A lone tyrosine supplies the only aromatic ring on the strands of this binding site, amid aliphatic and polar neighbours. The target is an archaeal DUF3168 domain-containing protein, possibly a single domain of it, and the binder is a 73-residue minibinder with two helices.

Target sequence: MVNKDTVFEDTFNVIWDLINGNVPDPESRTNTQWIFASFPDTTKRTFGGYPIIIVSNPRLSLVRGMNFSKNMYGNTILVNLDIYDTKSSRIDTIGSLIYKAFRDNISTLKSQKLHNMRMNASTTSTGVINGKKIHNRTFVVIFDYAE

Starting binder: SEHEREFFRQLQQIHERHTDDLERAVQRVKEEMRREGDTSRERLDRRIAQAEQQVFAQFARNFQELARKFAHG

In silico complex, binder last:
Amino acid sequence: MVNKDTVFEDTFNVIWDLINGNVPDPESRTNTQWIFASFPDTTKRTFGGYPIIIVSNPRLSLVRGMNFSKNMYGNTILVNLDIYDTKSSRIDTIGSLIYKAFRDNISTLKSQKLHNMRMNASTTSTGVINGKKIHNRTFVVIFDYAE
Amino acid sequence: SEHEREFFRQLQQIHERHTDDLERAVQRVKEEMRREGDTSRERLDRRIAQAEQQVFAQFARNFQELARKFAHG
Repeated sequence: MVNKDTVFEDTFNVIWDLINGNVPDPESRTNTQWIFASFPDTTKRTFGGYPIIIVSNPRLSLVRGMNFSKNMYGNTILVNLDIYDTKSSRIDTIGSLIYKAFRDNISTLKSQKLHNMRMNASTTSTGVINGKKIHNRTFVVIFDYAE
Repeated sequence: SEHEREFFRQLQQIHERHTDDLERAVQRVKEEMRREGDTSRERLDRRIAQAEQQVFAQFARNFQELARKFAHG
């Protein structure tokens, strides 16, 4: 049975720790947060610029079937990773480093019951924010959740 | 400024809706395949990726529209 009281927090924490521990800041900013749980207020003096990564709260998708012994769909957990940057090529590099962080740490993910990792990506979107051209790409990491 | 703060408040709102839309798209694919009796993991993953591309496209439109609305900095 899925323990809803801790599954979302545990999933967020392992993903957060893997990204923070394995993806170096391309700008090498010291004492500057660039990985967030929600889109930061970019007008504050403490905003350290781009790139930034936004890690969503996990979402759980489940389907109850008439034949549970053949339930191939199980519980599916999704986490959005949105990257904003002034340099579109750097978004692709960051996405690759995130994928590598998960791929290299499959055993850690499995210890949190996260299996069969796969990652899908949007195309790059571009908008003007505060007079600057900013690029965005959404990555969705998907797991089968055991138990 | 108030202009910039309102932009980021609205951006956060569409970002949260985007996350919800992705969850719903995955749920719909899973429900459809269950009704069809389709247990293929490969087809599940492919259909999820296809459904997500539609949601990604809508988010891209929302982001660009919002950015255009607040383009003056």

All structures and changes in binding here come from prediction, not measurement. Each candidate makes substitutions in the baseline, the best binder so far.

What happens on changing histidine 15 to glutamine and phenylalanine 56 to glutamate? Predicted affinity decreases sharply. In the baseline, His15 hydrogen-bonds to the target's Asp82, and Phe56 covers the target's Ala121, Ser122, Thr138 and Val140. The candidate cannot be placed reliably. Burying a charge on that uncharged patch may be costly, but either substitution could be responsible.

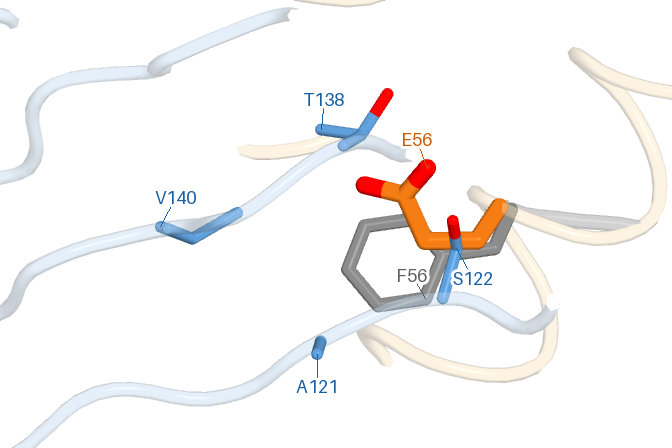
Phenylalanine 56 to glutamate, overlaid on the earlier pose, with the old side chain gray, the new one orange and target Ala121, Thr138 and Val140 blue. Throughout, dashed lines are the polar contacts of just the one model drawn; only those that persist from model to model count as bonds in the text.

How about phenylalanine 63 to isoleucine? This is far inferior by the score. The ring, on helix 2, lies against the target's Tyr84, Ser125 to Gly127, and Ile129. With isoleucine no dependable binding arrangement emerges, suggesting that hydrophobicity alone is not enough here.

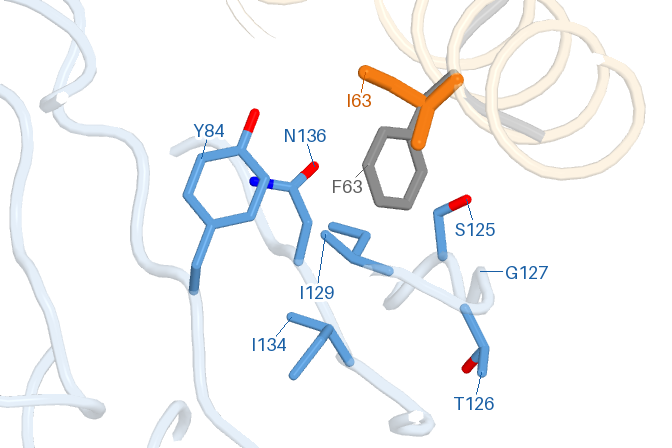
Phenylalanine 63 to isoleucine, overlaid on the earlier pose beside target Tyr84 and Gly127.

Does alanine 60 to glutamine make a difference? Predicted affinity is about the same, so the baseline stands. Alanine grazes the target's Ser125, whereas glutamine rests against it and hydrogen-bonds to the target's Thr123. The new bonds may only repay the cost of shedding water.

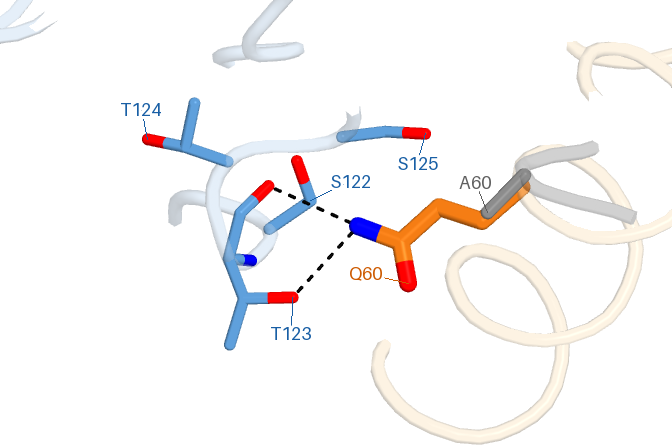
Alanine 60 to glutamine, near target Thr123 and Ser125.

What does glutamate 23 to alanine do on helix 1? The modelled interface improves, and this becomes the baseline. A salt bridge to the target's Arg59 disappears, but alanine still touches that residue, and its backbone bonds to the target's Ser61. Elsewhere, binder Arg5 gains a salt bridge to target Asp41. The glutamate may be dispensable because binder Asp20 already pairs with Arg59.

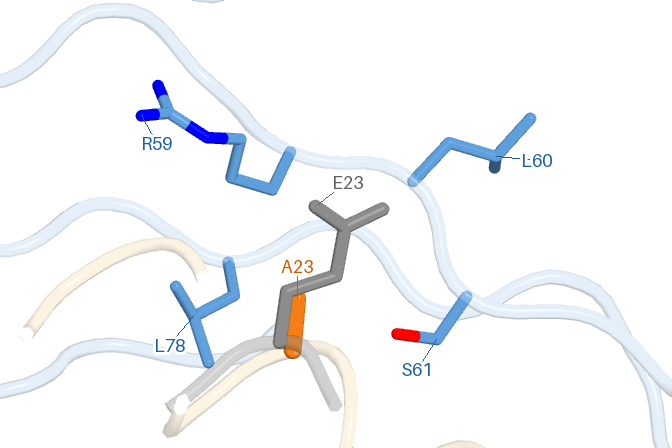
Glutamate 23 to alanine, beside target Arg59 and Ser61.

And arginine 41 to glutamine, on helix 2? Predicted affinity increases, and the substitution is carried forward. Arginine pairs with the target's Asp144 but also sits close to its positively charged Arg118. Neutral glutamine hardly reaches either, so relief from repulsion plausibly outweighs the lost salt bridge.

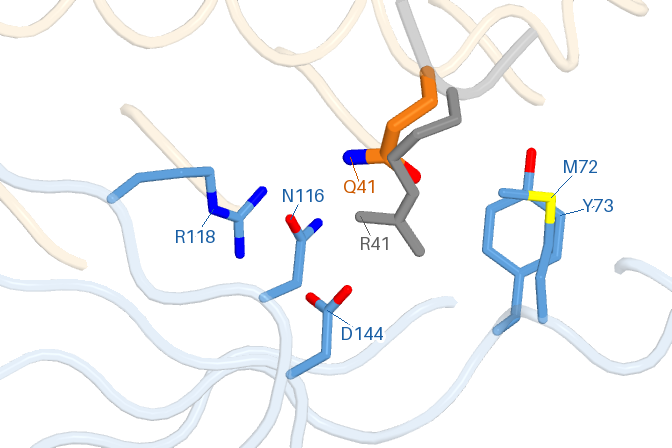
Arginine 41 to glutamine, with target Arg118 and Asp144.

What comes of alanine 71 to valine, in the binder's tail? The modelled interface deteriorates badly. Alanine makes backbone-to-backbone hydrogen bonds with the target's Asn130 and Gly131, while valine merely brushes the target's Val128. Its branched side chain may keep the backbones from lining up.

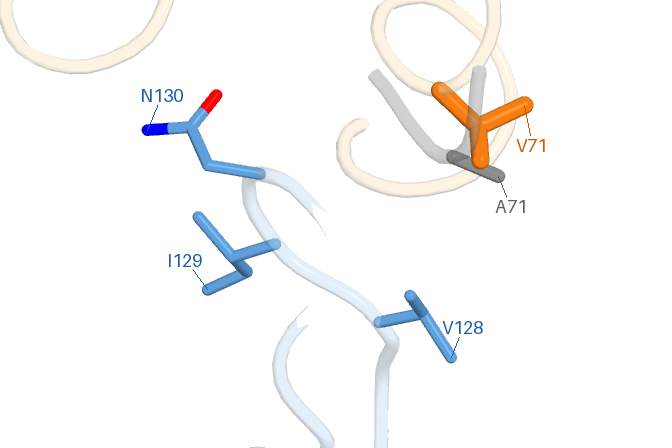
Alanine 71 to valine, near target Val128 and Asn130.

How does glutamine 27 to histidine fare? It is roughly level by the score and is not kept. Glutamine bonds to the backbone of the target's Leu62, while histidine bonds to the target's Ser61 and touches its Val63. This looks like an even trade.

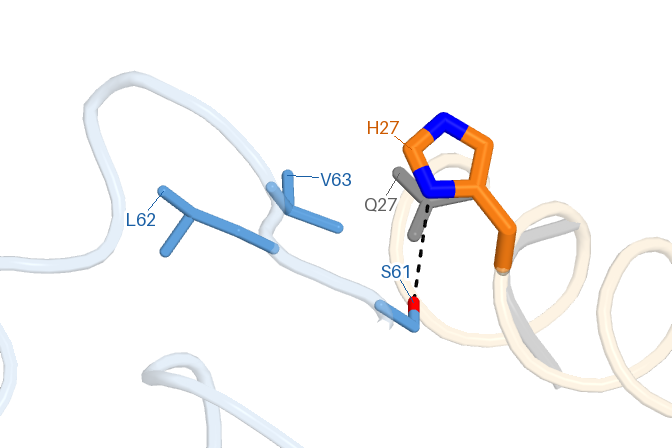
Glutamine 27 to histidine, alongside target Ser61, Leu62 and Val63.

What if glutamate 52 to aspartate comes with alanine 67 to glutamate? Predicted affinity decreases steeply. The shorter Asp52 loses the hydrogen bond to the target's Asn120. Glu67 touches the target's Val128 instead of nestling against Gly127 and Ile129 as alanine does. Either loss could matter.

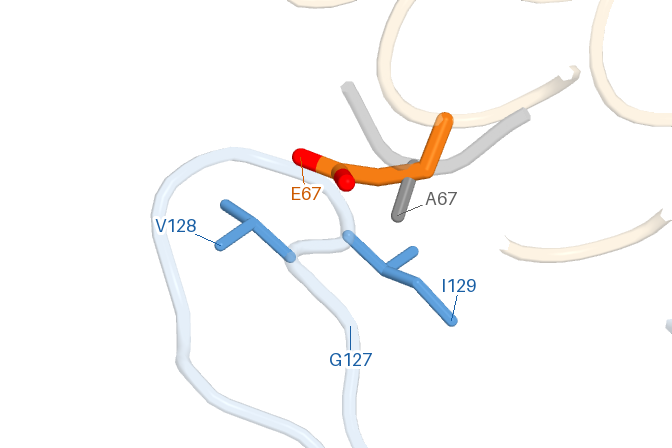
Alanine 67 to glutamate, by target Gly127, Val128 and Ile129.

What of glutamine 12 to methionine with glutamate 52 to arginine? The pair is far inferior by the score, with no reliable placement on the target. Methionine's side chain cannot replace Gln12's hydrogen bond to the backbone of target Phe39, and arginine reverses the charge facing target Asn120. Their effects cannot be separated.

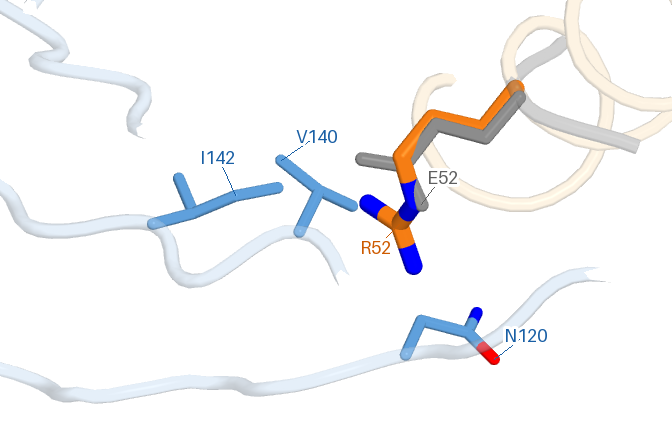
Glutamate 52 to arginine, with target Asn120, Val140 and Ile142.

At the binder's two ends, what do serine 1 to threonine and phenylalanine 70 to tryptophan bring? The modelled interface deteriorates greatly. Thr1 loses a backbone hydrogen bond to the target's Thr42, and Trp70 makes no lasting contact where Phe70 pairs with the backbone of target Asn130. Side chains can apparently unsettle even bonds made by the main chain.

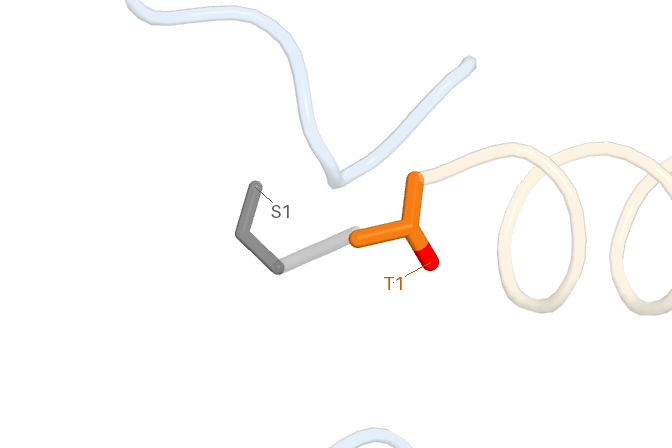
Serine 1 to threonine, with the old binder overlaid on the new pose and no target residue near enough to draw.

How does alanine 60 to valine turn out? Predicted affinity decreases markedly, even though valine packs more closely on the target's Ser125. Since the larger glutamine is tolerated, size alone is an unlikely cause. Valine branches right next to the backbone, which may suit this helix poorly.

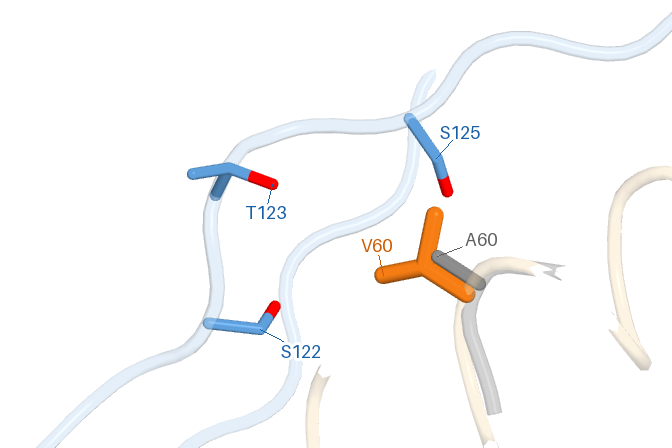
Alanine 60 to valine, near target Ser122 and Ser125.

What follows from leucine 11 to phenylalanine? The candidate is far inferior by the score. Both side chains reach from helix 1 to the target's Phe39 and Tyr84, so the local contacts do not explain the result. The rigid ring may simply fit less comfortably.

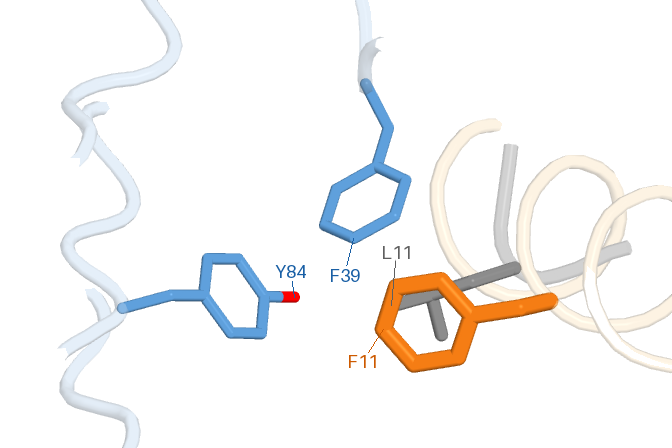
Leucine 11 to phenylalanine, with target Phe39 and Tyr84.

And alanine 67 to tryptophan? The modelled interface deteriorates severely. Tryptophan keeps the contacts with the target's Gly127 and Ile129 and adds Val128. A glycine lets a partner helix come very close, so a bulky ring may wedge the two apart.

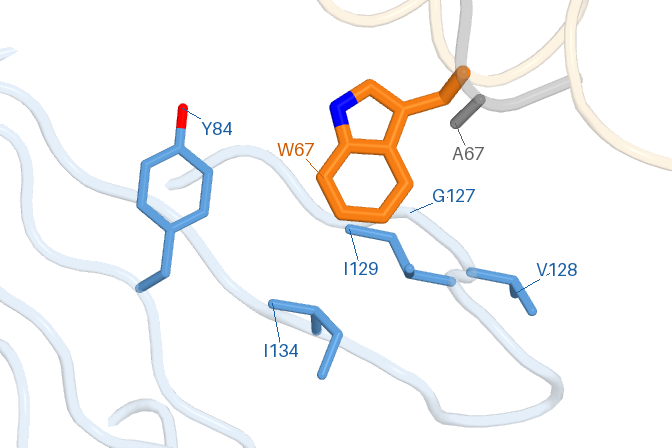
Alanine 67 to tryptophan, against target Gly127, Val128 and Ile129.

What does one hydroxyl do, in phenylalanine 63 to tyrosine? Predicted affinity decreases by a wide margin. The ring stays on the target's Tyr84 and gains a bond to the backbone of its Ile134, but leaves Ser125 and Thr126. Together with the isoleucine result, this suggests a pocket closely matched to phenylalanine.

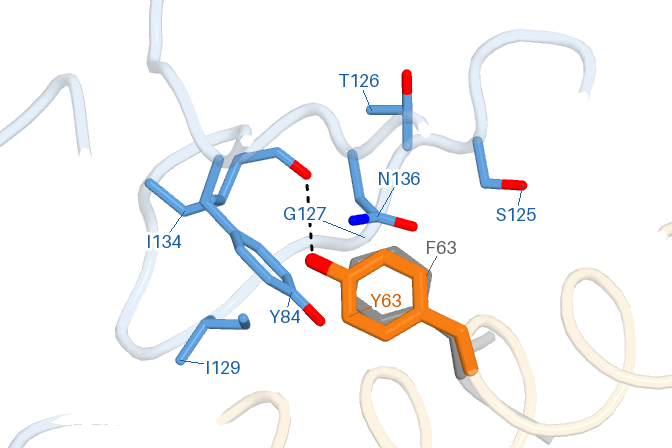
Phenylalanine 63 to tyrosine, among target Tyr84, Ile134 and Asn136.

Where does alanine 67 to glutamate lead alongside phenylalanine 70 to tyrosine? The result is far inferior by the score. The original residues hold the target around Gly127, Ile129 and Asn130, and the candidate has no trustworthy pose. Glu67 is a suspect again, though it has not been tested alone.

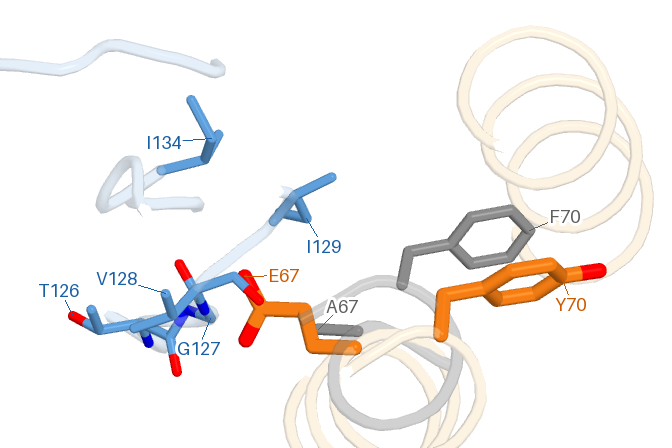
Alanine 67 to glutamate and phenylalanine 70 to tyrosine, overlaid on the earlier pose near target Gly127 and Ile129.

How about phenylalanine 56 to histidine? The modelled interface deteriorates. Histidine retains the target's Ser122 and Thr138 but loses its Ala121 and Val140. The smaller, more polar ring probably covers these nonpolar side chains less well.

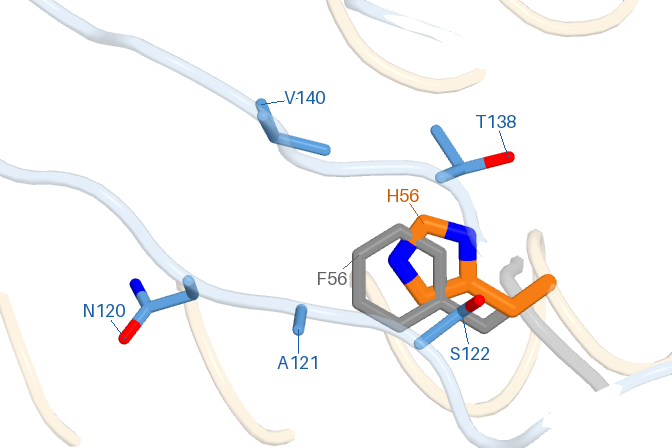
Phenylalanine 56 to histidine, by target Ala121, Ser122, Thr138 and Val140.

What happens with arginine 34 to alanine plus phenylalanine 59 to histidine? Predicted affinity increases, and both join the baseline. Ala34 largely withdraws from the target's Val63 and gives up a bond to its Arg64 backbone. His59 hydrogen-bonds to the target's Asn136, which phenylalanine only skims. That polar match is an appealing explanation, but neither substitution can be credited alone.

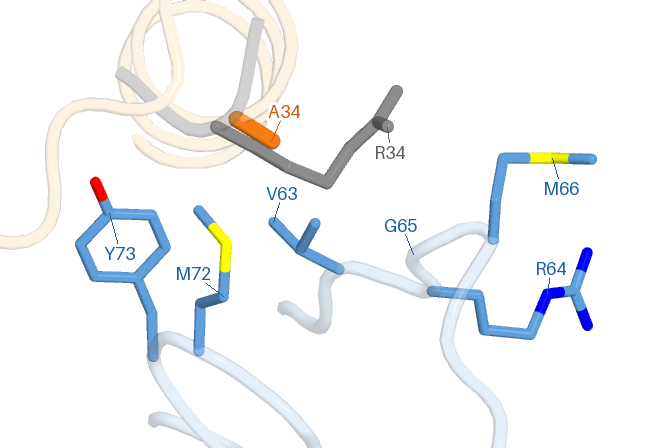
Arginine 34 to alanine, near target Val63, Arg64 and Met66.

How do leucine 22 to tyrosine and alanine 60 to leucine fare together? They are inferior by the score. Tyr22 keeps the target's Leu78 and Val140, trades Asn80 for Ile142 and bonds to Asn120. Leu60 settles on the target's Ser122 and Ser125. These added contacts leave the decline unexplained.

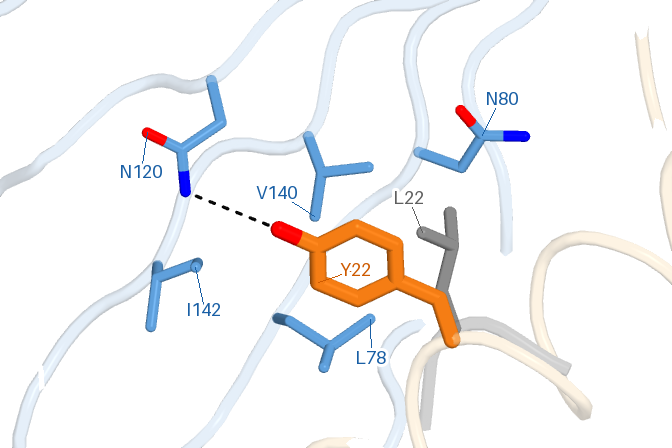
Leucine 22 to tyrosine, with target Leu78, Asn120 and Val140.

What about threonine 19 to tyrosine with lysine 30 to leucine? Predicted affinity decreases. Tyr19 reaches further than threonine, bonding to the target backbone at Asn57, Arg59, Leu78 and Asn80. Leu30, however, forfeits lysine's hydrogen bonds to the target's Ser61, Gly74 and Thr76. That loss may dominate, though tyrosine's bulk could also contribute.

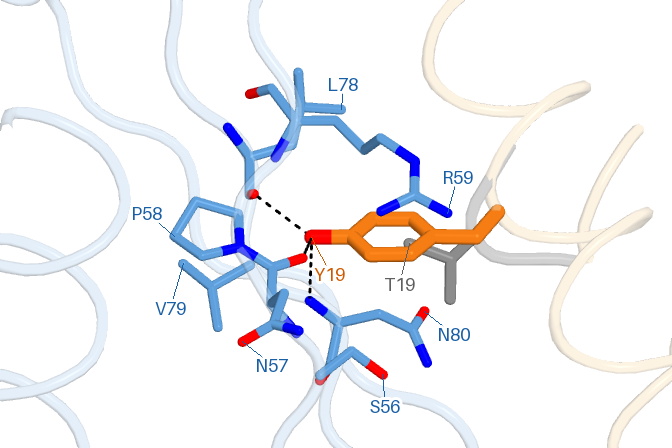
Threonine 19 to tyrosine, among target Asn57, Arg59, Leu78 and Asn80.

The best design overall combines glutamate 23 to alanine, arginine 34 to alanine, arginine 41 to glutamine and phenylalanine 59 to histidine. It is far superior to the start by the score, and its interface is predicted with confidence.

Final binder: SEHEREFFRQLQQIHERHTDDLARAVQRVKEEMAREGDTSQERLDRRIAQAEQQVFAQHARNFQELARKFAHG

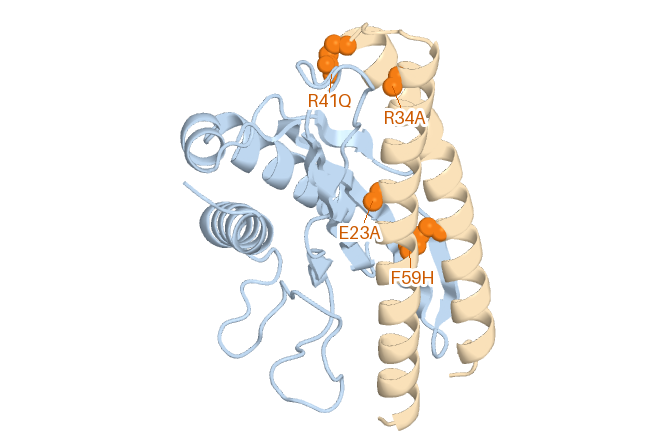
The final complex, with the target pale blue, the binder pale orange and the substituted side chains as orange spheres.

The predictions favor a binder with closely fitted hydrophobic residues. On helix 2, that means Phe56 over target Ala121 and Val140, Phe63 against target Tyr84, and a small Ala67 opposite target Gly127. On helix 1, Phe8 and Leu11 meet target Phe39, and Leu22 meets target Leu78. In the tail, Phe70 and Ala71 pair with the target backbone around Asn130.

Around this core, the favored design has polar partners: His15 for target Asp82, Lys30 for target Thr76, Glu52 for target Asn120 and His59 for target Asn136. Alanine suffices at binder positions 23 and 34, and neutral glutamine is preferred to arginine at 41, near target Arg118. The predictions argue against valine at binder positions 60 and 71, extra bulk at 11 and 67, and even similar-looking replacements for Phe56 and Phe63.